# Nanobody substitutions against an inhibitor I9 domain-containing protein

The target is an inhibitor I9 domain-containing protein from unclassified Caldilineaceae, possibly just one domain of it. The binder is a 116-residue nanobody.

Target sequence: MSNEGHKKIPLALQRRIEGAPGETVYLLLHVSETGPAQIAAIERAGYVVRHETSIIPCYAVSGPARGLQALAEEAWLDRVEEDGTVQTMKQ

Starting nanobody: QVQLQESGGGLVQAGGSLRLSCVASGRSIRSDLNVWFRQAPGKERKFVAAILAESLYYAESVKGRFTISRDNAKNTVHLQMNSLKPEDTAVYYCHSLNLWLSEEYWGKGTQVTVSS

Co-folded model of the target and the binder:
Amino acid sequence: MSNEGHKKIPLALQRRIEGAPGETVYLLLHVSETGPAQIAAIERAGYVVRHETSIIPCYAVSGPARGLQALAEEAWLDRVEEDGTVQTMKQ
Amino acid sequence: QVQLQESGGGLVQAGGSLRLSCVASGRSIRSDLNVWFRQAPGKERKFVAAILAESLYYAESVKGRFTISRDNAKNTVHLQMNSLKPEDTAVYYCHSLNLWLSEEYWGKGTQVTVSS
């Protein structure tokens, strides 16, 4: 993953990619543009698009942590964060 | 189930300021997409501002004048409105959307009236 890709991803998620690349993560993807090309790239990275909203340019997705390695290189991906709602509900 | 209650609306002269609050109960809204909408009489409800985690979004008509924020300890979302204009006159609605639970809730609204 490039230096620019690392800047988009919190350190905790970077560690998860390295230590548990197959673990399912629940993410909010903040993007500069939305559309079929973005959805296709997200799905190719192994993610399911759970939700998108017309209110803000953001995708809620789930899938393997390693998928961020490819997505982090996409020019339209601005920032990734883990969805706190899923983290709060998990045991 | 979440209940949202807005406060802070009122009558103010153009150029003035108001601060709206939206207090949530029932569960934490810190991970929700929290939005302010407004609706002028006879018009569609329009997006004003949103906060999701660390990200802030504003309608172009309010950028530089309005600031959205969230106080997680009080489970409250705020809208600071400065340099108010008559065209800001509307009922302001608090909205909370959890993207994973597909749950959304609306407040009853608070009236903001800006006189010239």

Numbering is sequential along each chain, without an antibody scheme. All structures here are modelled, and every effect on binding is a prediction drawn from them.

The site covers a face of the target's strands, including Leu28, His30, His51, Ala60, Arg79 and Glu81, with loop residues Thr53, Ile55, Ile56 and Asp83 nearby. Initially, the binder's Leu33, Val35, Phe37 and Phe47 gather around target Ile55, while its Trp100 lies against target Tyr26, Arg50, Ala60, Val61 and Val86. Each round modifies the baseline, meaning the best design so far, and is compared with it.

## CDR1 and CDR2 at the isoleucine loop and strands

Round 1. The model suggests that p.Leu33Asn leaves affinity far lower than before. In CDR1, Leu33 packs against target Ile55 and Ile56, whereas the asparagine variant finds no reliable binding position. An amide is probably a poor partner for hydrocarbon side chains that offer it no hydrogen bonds.

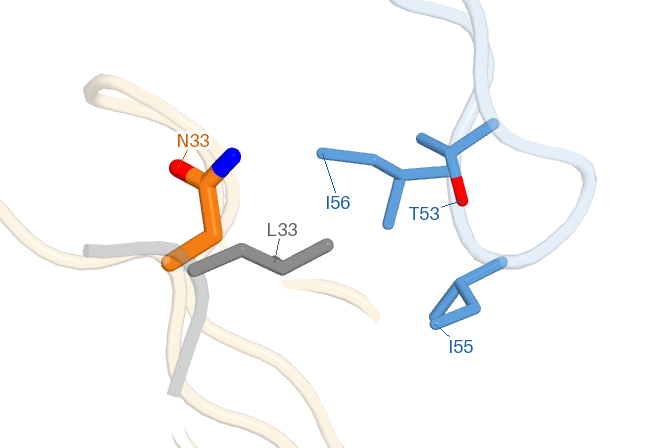
p.Leu33Asn overlaid on the earlier pose near target Thr53, Ile55 and Ile56, with the old side chain gray, the new one orange and target residues blue. Each close-up shows one of several predicted models, with close polar atoms joined by dashes; the text counts only contacts that most of the models share.

Round 2. For p.Leu52Asp, the interface is predicted to bind much worse. This CDR2 leucine rests on target Leu28, His30, Ile56 and Cys58; with aspartate, no convincing complex forms. Burying a charge on this largely nonpolar patch is likely costly. The starting design remains the baseline.

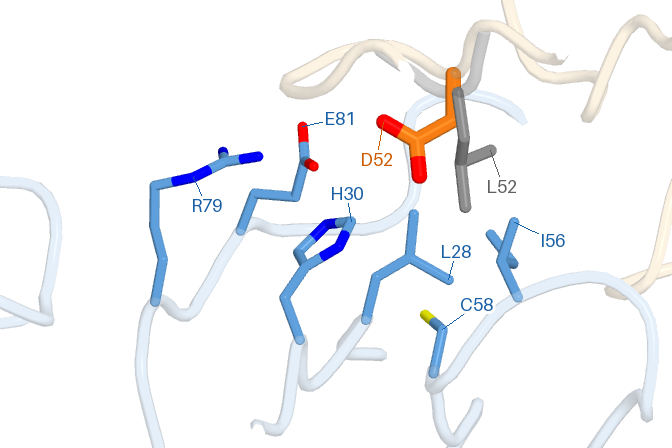
p.Leu52Asp overlaid on the earlier pose near target Leu28, His30, Ile56 and Cys58.

Round 3. p.Ala53Lys versus the baseline: predicted better. Ala53 in CDR2 only grazes target Glu81. Lysine reaches further, packing against Leu28 and Glu81 and forming a salt bridge with Asp83, so length and positive charge both seem to suit this acidic corner. Elsewhere, binder Ser102 gains a hydrogen bond to target His51. Lys53 is carried forward.

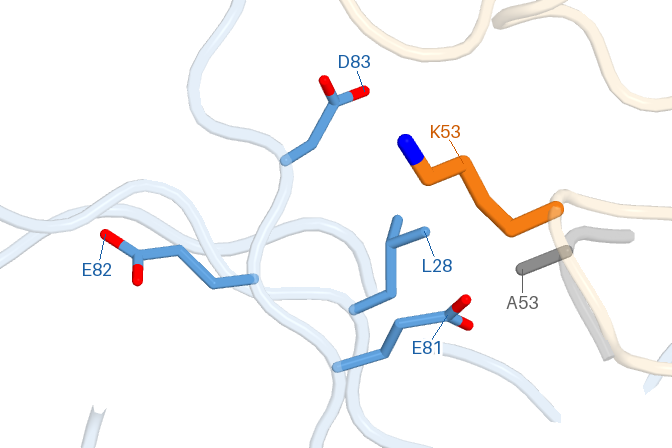
p.Ala53Lys with target Leu28, Glu81, Glu82 and Asp83.

## Contacts across the three CDRs

Round 4. With p.Leu99Phe, the nanobody is expected to bind much like the baseline. Leu99 in CDR3 touches target His51 and Thr53, with a backbone hydrogen bond to His51. Phenylalanine extends the packing to Leu28 and Ala60, but that bond and Ser102's bond to His51 disappear, perhaps cancelling the gain. Leu99 stays.

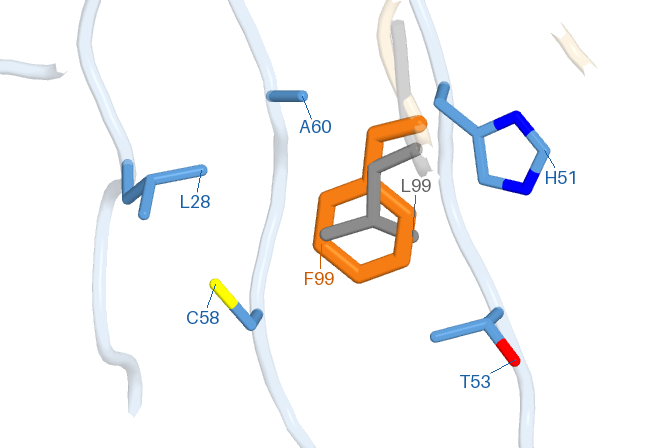
p.Leu99Phe with target Leu28, His51, Thr53 and Ala60.

Round 5. p.Arg30Trp appears inconsequential for predicted binding. Arg30 in CDR1 merely brushes target Thr85, and tryptophan packs against it. One peripheral contact apparently adds little, and the substitution is not kept.

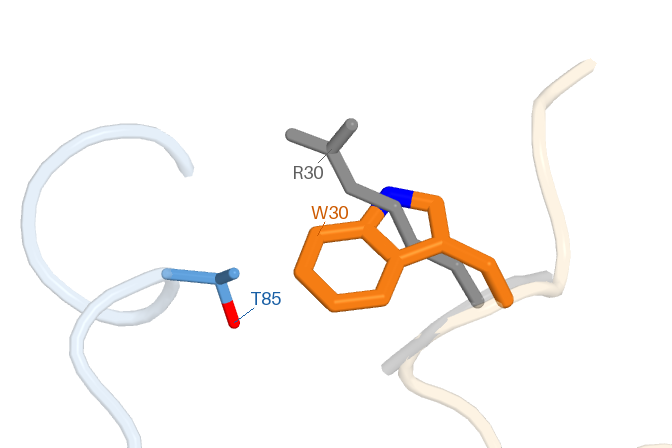
p.Arg30Trp with target Thr85.

Round 6. The model suggests that p.Ser55Asp raises affinity. Ser55 in CDR2 hydrogen-bonds to target His30 and Arg79. Aspartate instead forms a salt bridge with Arg79, which seems to outweigh the nearby like charge of target Glu81. In CDR3, Leu97 now packs on target His51, while Leu99 loses its backbone bond there and its Thr53 contact. Asp55 joins Lys53 in the baseline.

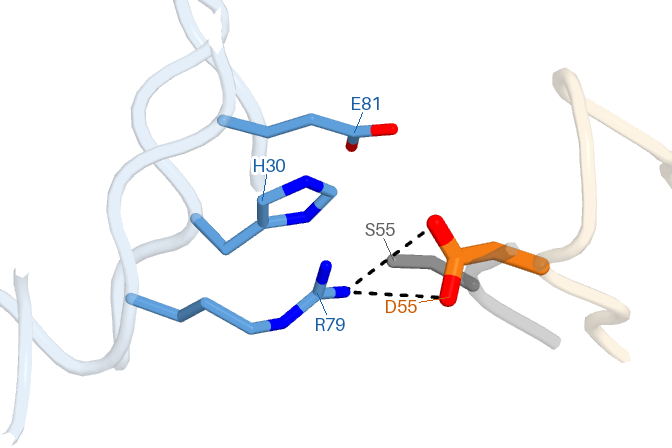
p.Ser55Asp with target His30, Arg79 and Glu81.

Round 7. For p.Ser31Arg+p.Asp55Ser, the modelled interface binds worse. In CDR1, Ser31 packs on target Thr85; arginine instead touches Met89 and engages Asp83 through a salt bridge and a bond to its backbone. Ser55 reduces the Arg79 salt bridge to a hydrogen bond. Undoing the previous gain could explain the decline, leaving Arg31's own effect unresolved.

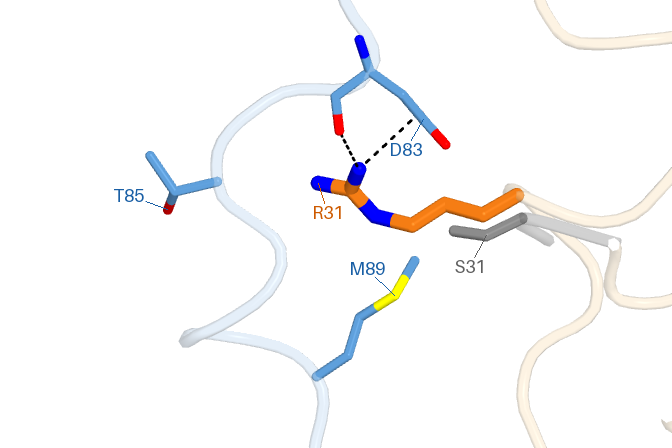
p.Ser31Arg with target Asp83, Thr85 and Met89.

Round 8. p.Leu99Phe versus the baseline, which now includes Asp55: predicted equivalent. Leu99 here packs only on target His51, and phenylalanine adds Leu28, Thr53 and Ala60. Binder Ser102 again loses its bond to His51. The ring fits, but broader contact brings no clear advantage.

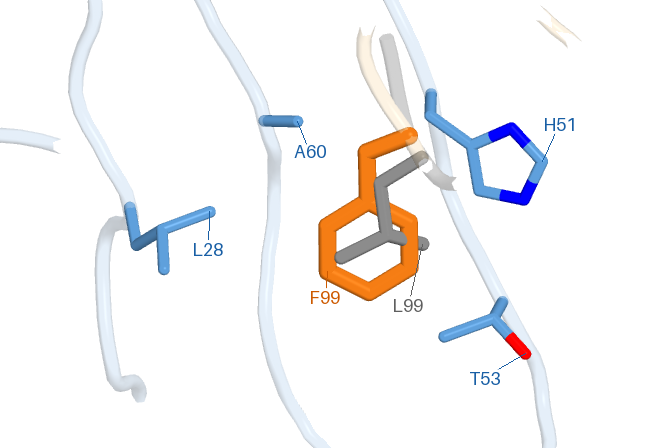
p.Leu99Phe with target Leu28, His51, Thr53 and Ala60.

Round 9. With p.Ser31Tyr, the nanobody is expected to bind more loosely. Tyrosine packs on target Gly84 in place of serine's contact with Thr85. Binder Asn98 and Leu101 pick up Thr85, but Lys53 loses its salt bridge to Asp83 and Trp100 leaves Met89. The bulky ring may be disturbing neighbouring interactions, so Ser31 stays.

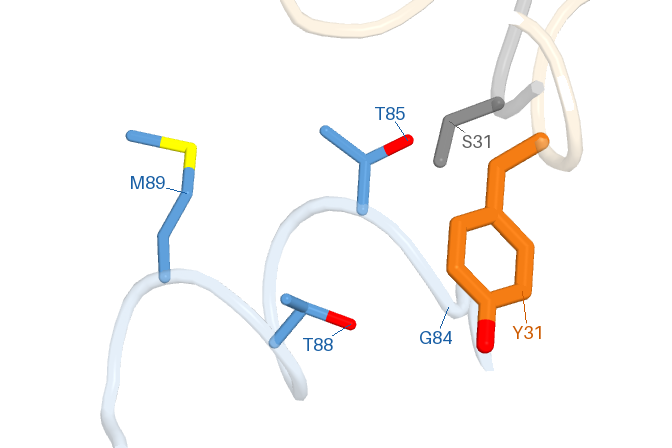
p.Ser31Tyr with target Gly84, Thr85, Thr88 and Met89.

Round 10. p.Val35Pro+p.Leu99Phe appears neutral for predicted binding. Proline, also compact and nonpolar, preserves valine's contact with target Ile55. Phe99 repeats its wider packing, again with loss of the bond from Ser102 to target His51. Since Phe99 alone makes little difference, Pro35 seems tolerated. Neither is adopted.

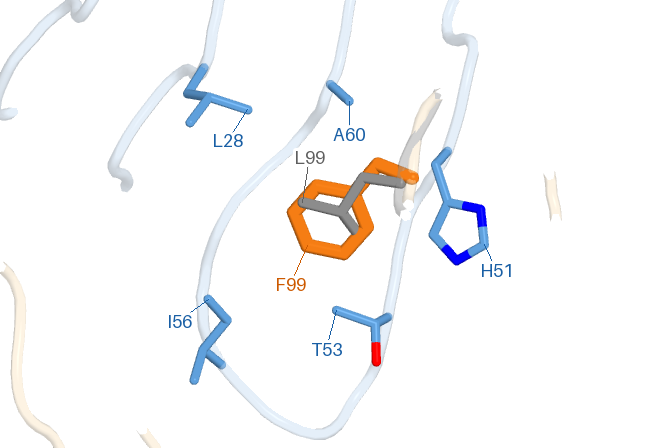
p.Leu99Phe with target Leu28, His51, Thr53, Ile56 and Ala60.

## Around the target's Arg79–Met89 stretch and His51

Round 11. The model suggests that p.Lys53Asp+p.Asn98Thr leaves affinity far lower. In the baseline, Lys53 pairs with both target Glu81 and Asp83, while Asn98 in CDR3 hardly reaches Met89. The variant has no dependable pose. Repulsion between Asp53 and the two acids is plausible, although the substitutions are not tested separately.

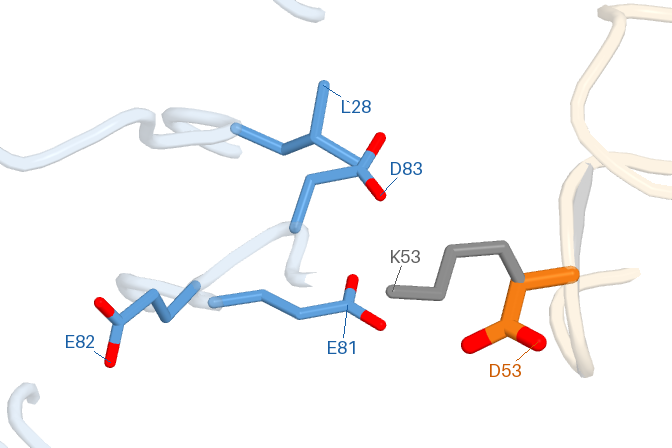
p.Lys53Asp overlaid on the earlier pose near target Leu28, Glu81, Glu82 and Asp83.

Round 12. For p.Arg30Gly, the computed interface binds no differently. Neither residue keeps a stable contact with the target, and binder Trp100 loses its contact with target Met89 at no evident cost. With both glycine and tryptophan tolerated, position 30 seems to contribute little. Arg30 stays.

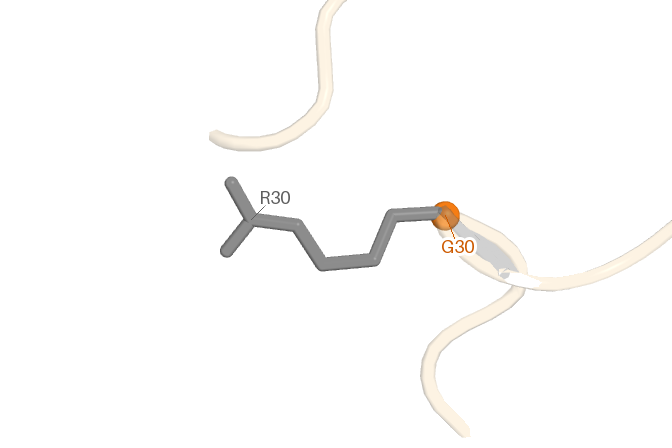
p.Arg30Gly, with no target residue close enough to draw.

Round 13. p.Leu97Asn+p.Ser102Asn versus the baseline: predicted equivalent. In CDR3, Asn97 largely gives up leucine's packing on target His51, while Asn102 preserves serine's hydrogen bond to it. This suggests that the leucine contact is dispensable. The baseline is unchanged.

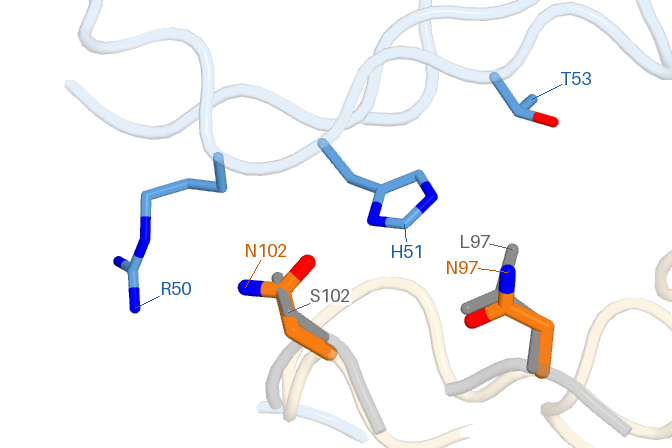
p.Leu97Asn+p.Ser102Asn with target Arg50, His51 and Thr53.

Round 14. With p.Asp55Gly, the nanobody is expected to bind more weakly. Glycine cannot form the salt bridge to target Arg79 and only skims His30, Arg79 and Glu81. Binder Lys53 also loses its bridge to Asp83, and new contacts from neighbouring CDR2 residues apparently fail to compensate. This supports keeping an acid at position 55.

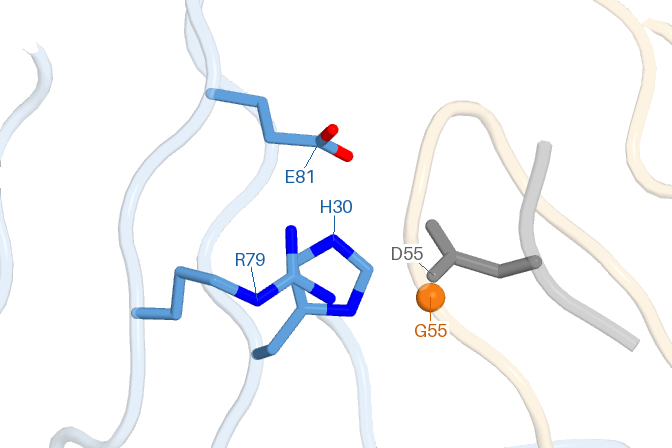
p.Asp55Gly with target His30, Arg79 and Glu81.

## Along the target's His51–Ile56 segment

Round 15. p.Leu33Phe+p.Tyr57His appears strongly detrimental to predicted binding. Phe33 retains leucine's contacts with target Ile55 and Ile56 and adds Thr53; His57 in CDR2 touches Ile56, as tyrosine does. However, binder Val35 loses Ile55 and Ser102 loses its bond to His51. Crowding by Phe33 is possible, but the contacts neither explain so large a drop nor show which substitution causes it.

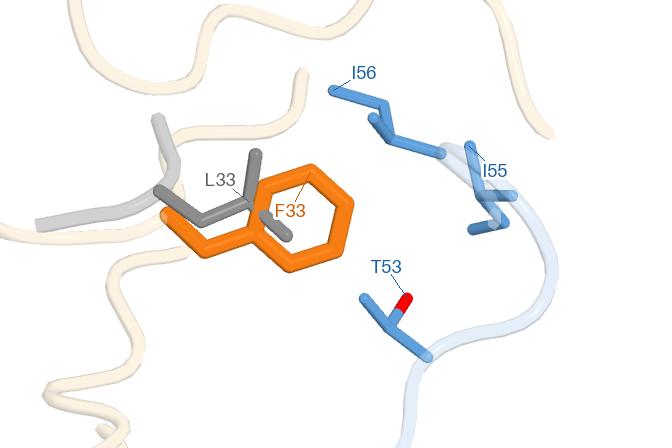
p.Leu33Phe with target Thr53, Ile55 and Ile56.

Round 16. The model suggests that p.Leu33Ser lowers affinity. Serine loses target Ile55 and scarcely reaches Ile56, although binder Ala50 now packs on Ile56. As with asparagine, the loss of hydrophobic cover is the likely cost. Leu33 stays.

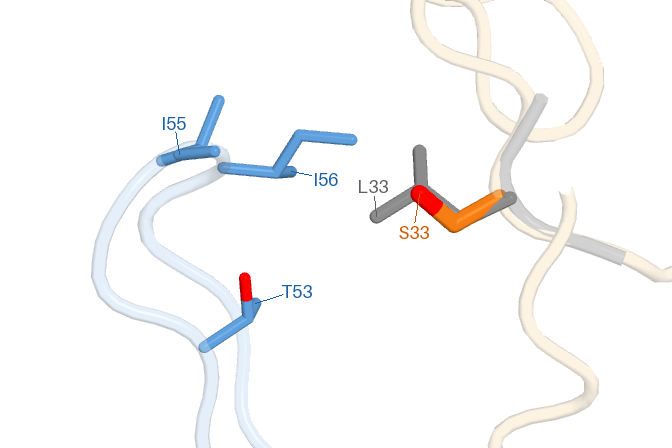
p.Leu33Ser with target Thr53, Ile55 and Ile56.

Round 17. For p.Leu97Glu+p.Leu99Phe, the interface is predicted to bind better. Glu97 replaces leucine's packing on target His51 with hydrogen bonds to His51 and Thr53. Phe99 again spreads over Leu28, His51, Thr53 and Ala60, and Ser102 loses its bond. Phe99 alone is neutral on this same baseline, so adding Glu97 makes the difference, perhaps by supplying these polar side chains with hydrogen-bond partners. Whether it needs Phe99 is untested. Both are kept.

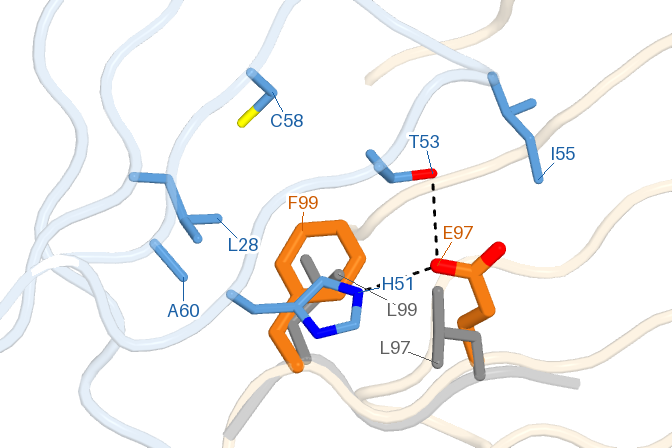
p.Leu97Glu+p.Leu99Phe with target Leu28, His51, Thr53 and Ala60.

## The interface as a whole

The best design overall carries p.Ala53Lys+p.Ser55Asp+p.Leu97Glu+p.Leu99Phe. It is predicted to bind far better than the start, with moderate confidence in the modelled interface.

Final nanobody: QVQLQESGGGLVQAGGSLRLSCVASGRSIRSDLNVWFRQAPGKERKFVAAILKEDLYYAESVKGRFTISRDNAKNTVHLQMNSLKPEDTAVYYCHSENFWLSEEYWGKGTQVTVSS

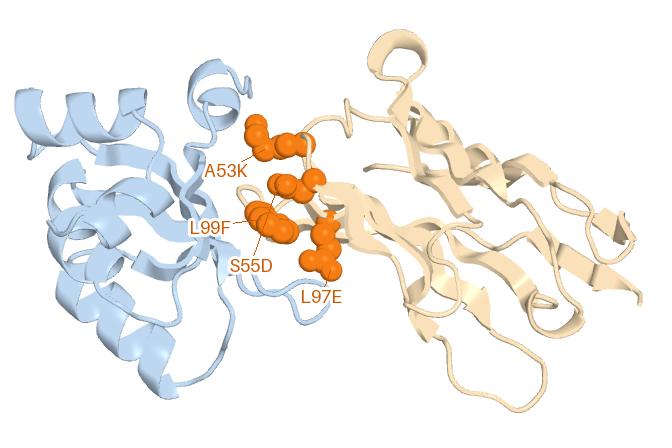
The final complex, with the target pale blue, the binder pale orange and side chains differing from the start as orange spheres.

The predictions favor hydrophobic cover for the target's Ile55 and Ile56, supplied by binder Leu33, Val35, Phe37, Phe47 and Tyr57. Trp100 provides another broad contact and a hydrogen bond to target Asp83, though it is never varied. Around these, the target prefers matched polar partners: lysine at binder position 53 for Glu81 and Asp83, aspartate at 55 for Arg79, and glutamate at 97 for His51 and Thr53, seen alongside Phe99. Otherwise, position 99 accepts leucine or phenylalanine, and position 30 is permissive.

The predictions argue against small polar residues at binder position 33, tyrosine at 31, removing the acid at 55, and aspartate at 52, even though Leu52 is not among the final model's main contacts. An acid at 53 and the Phe33–His57 combination are also best avoided, though both warnings rest on paired substitutions. Added contacts alone are a poor guide: the predicted gains come with charges and hydrogen bonds that complement the target.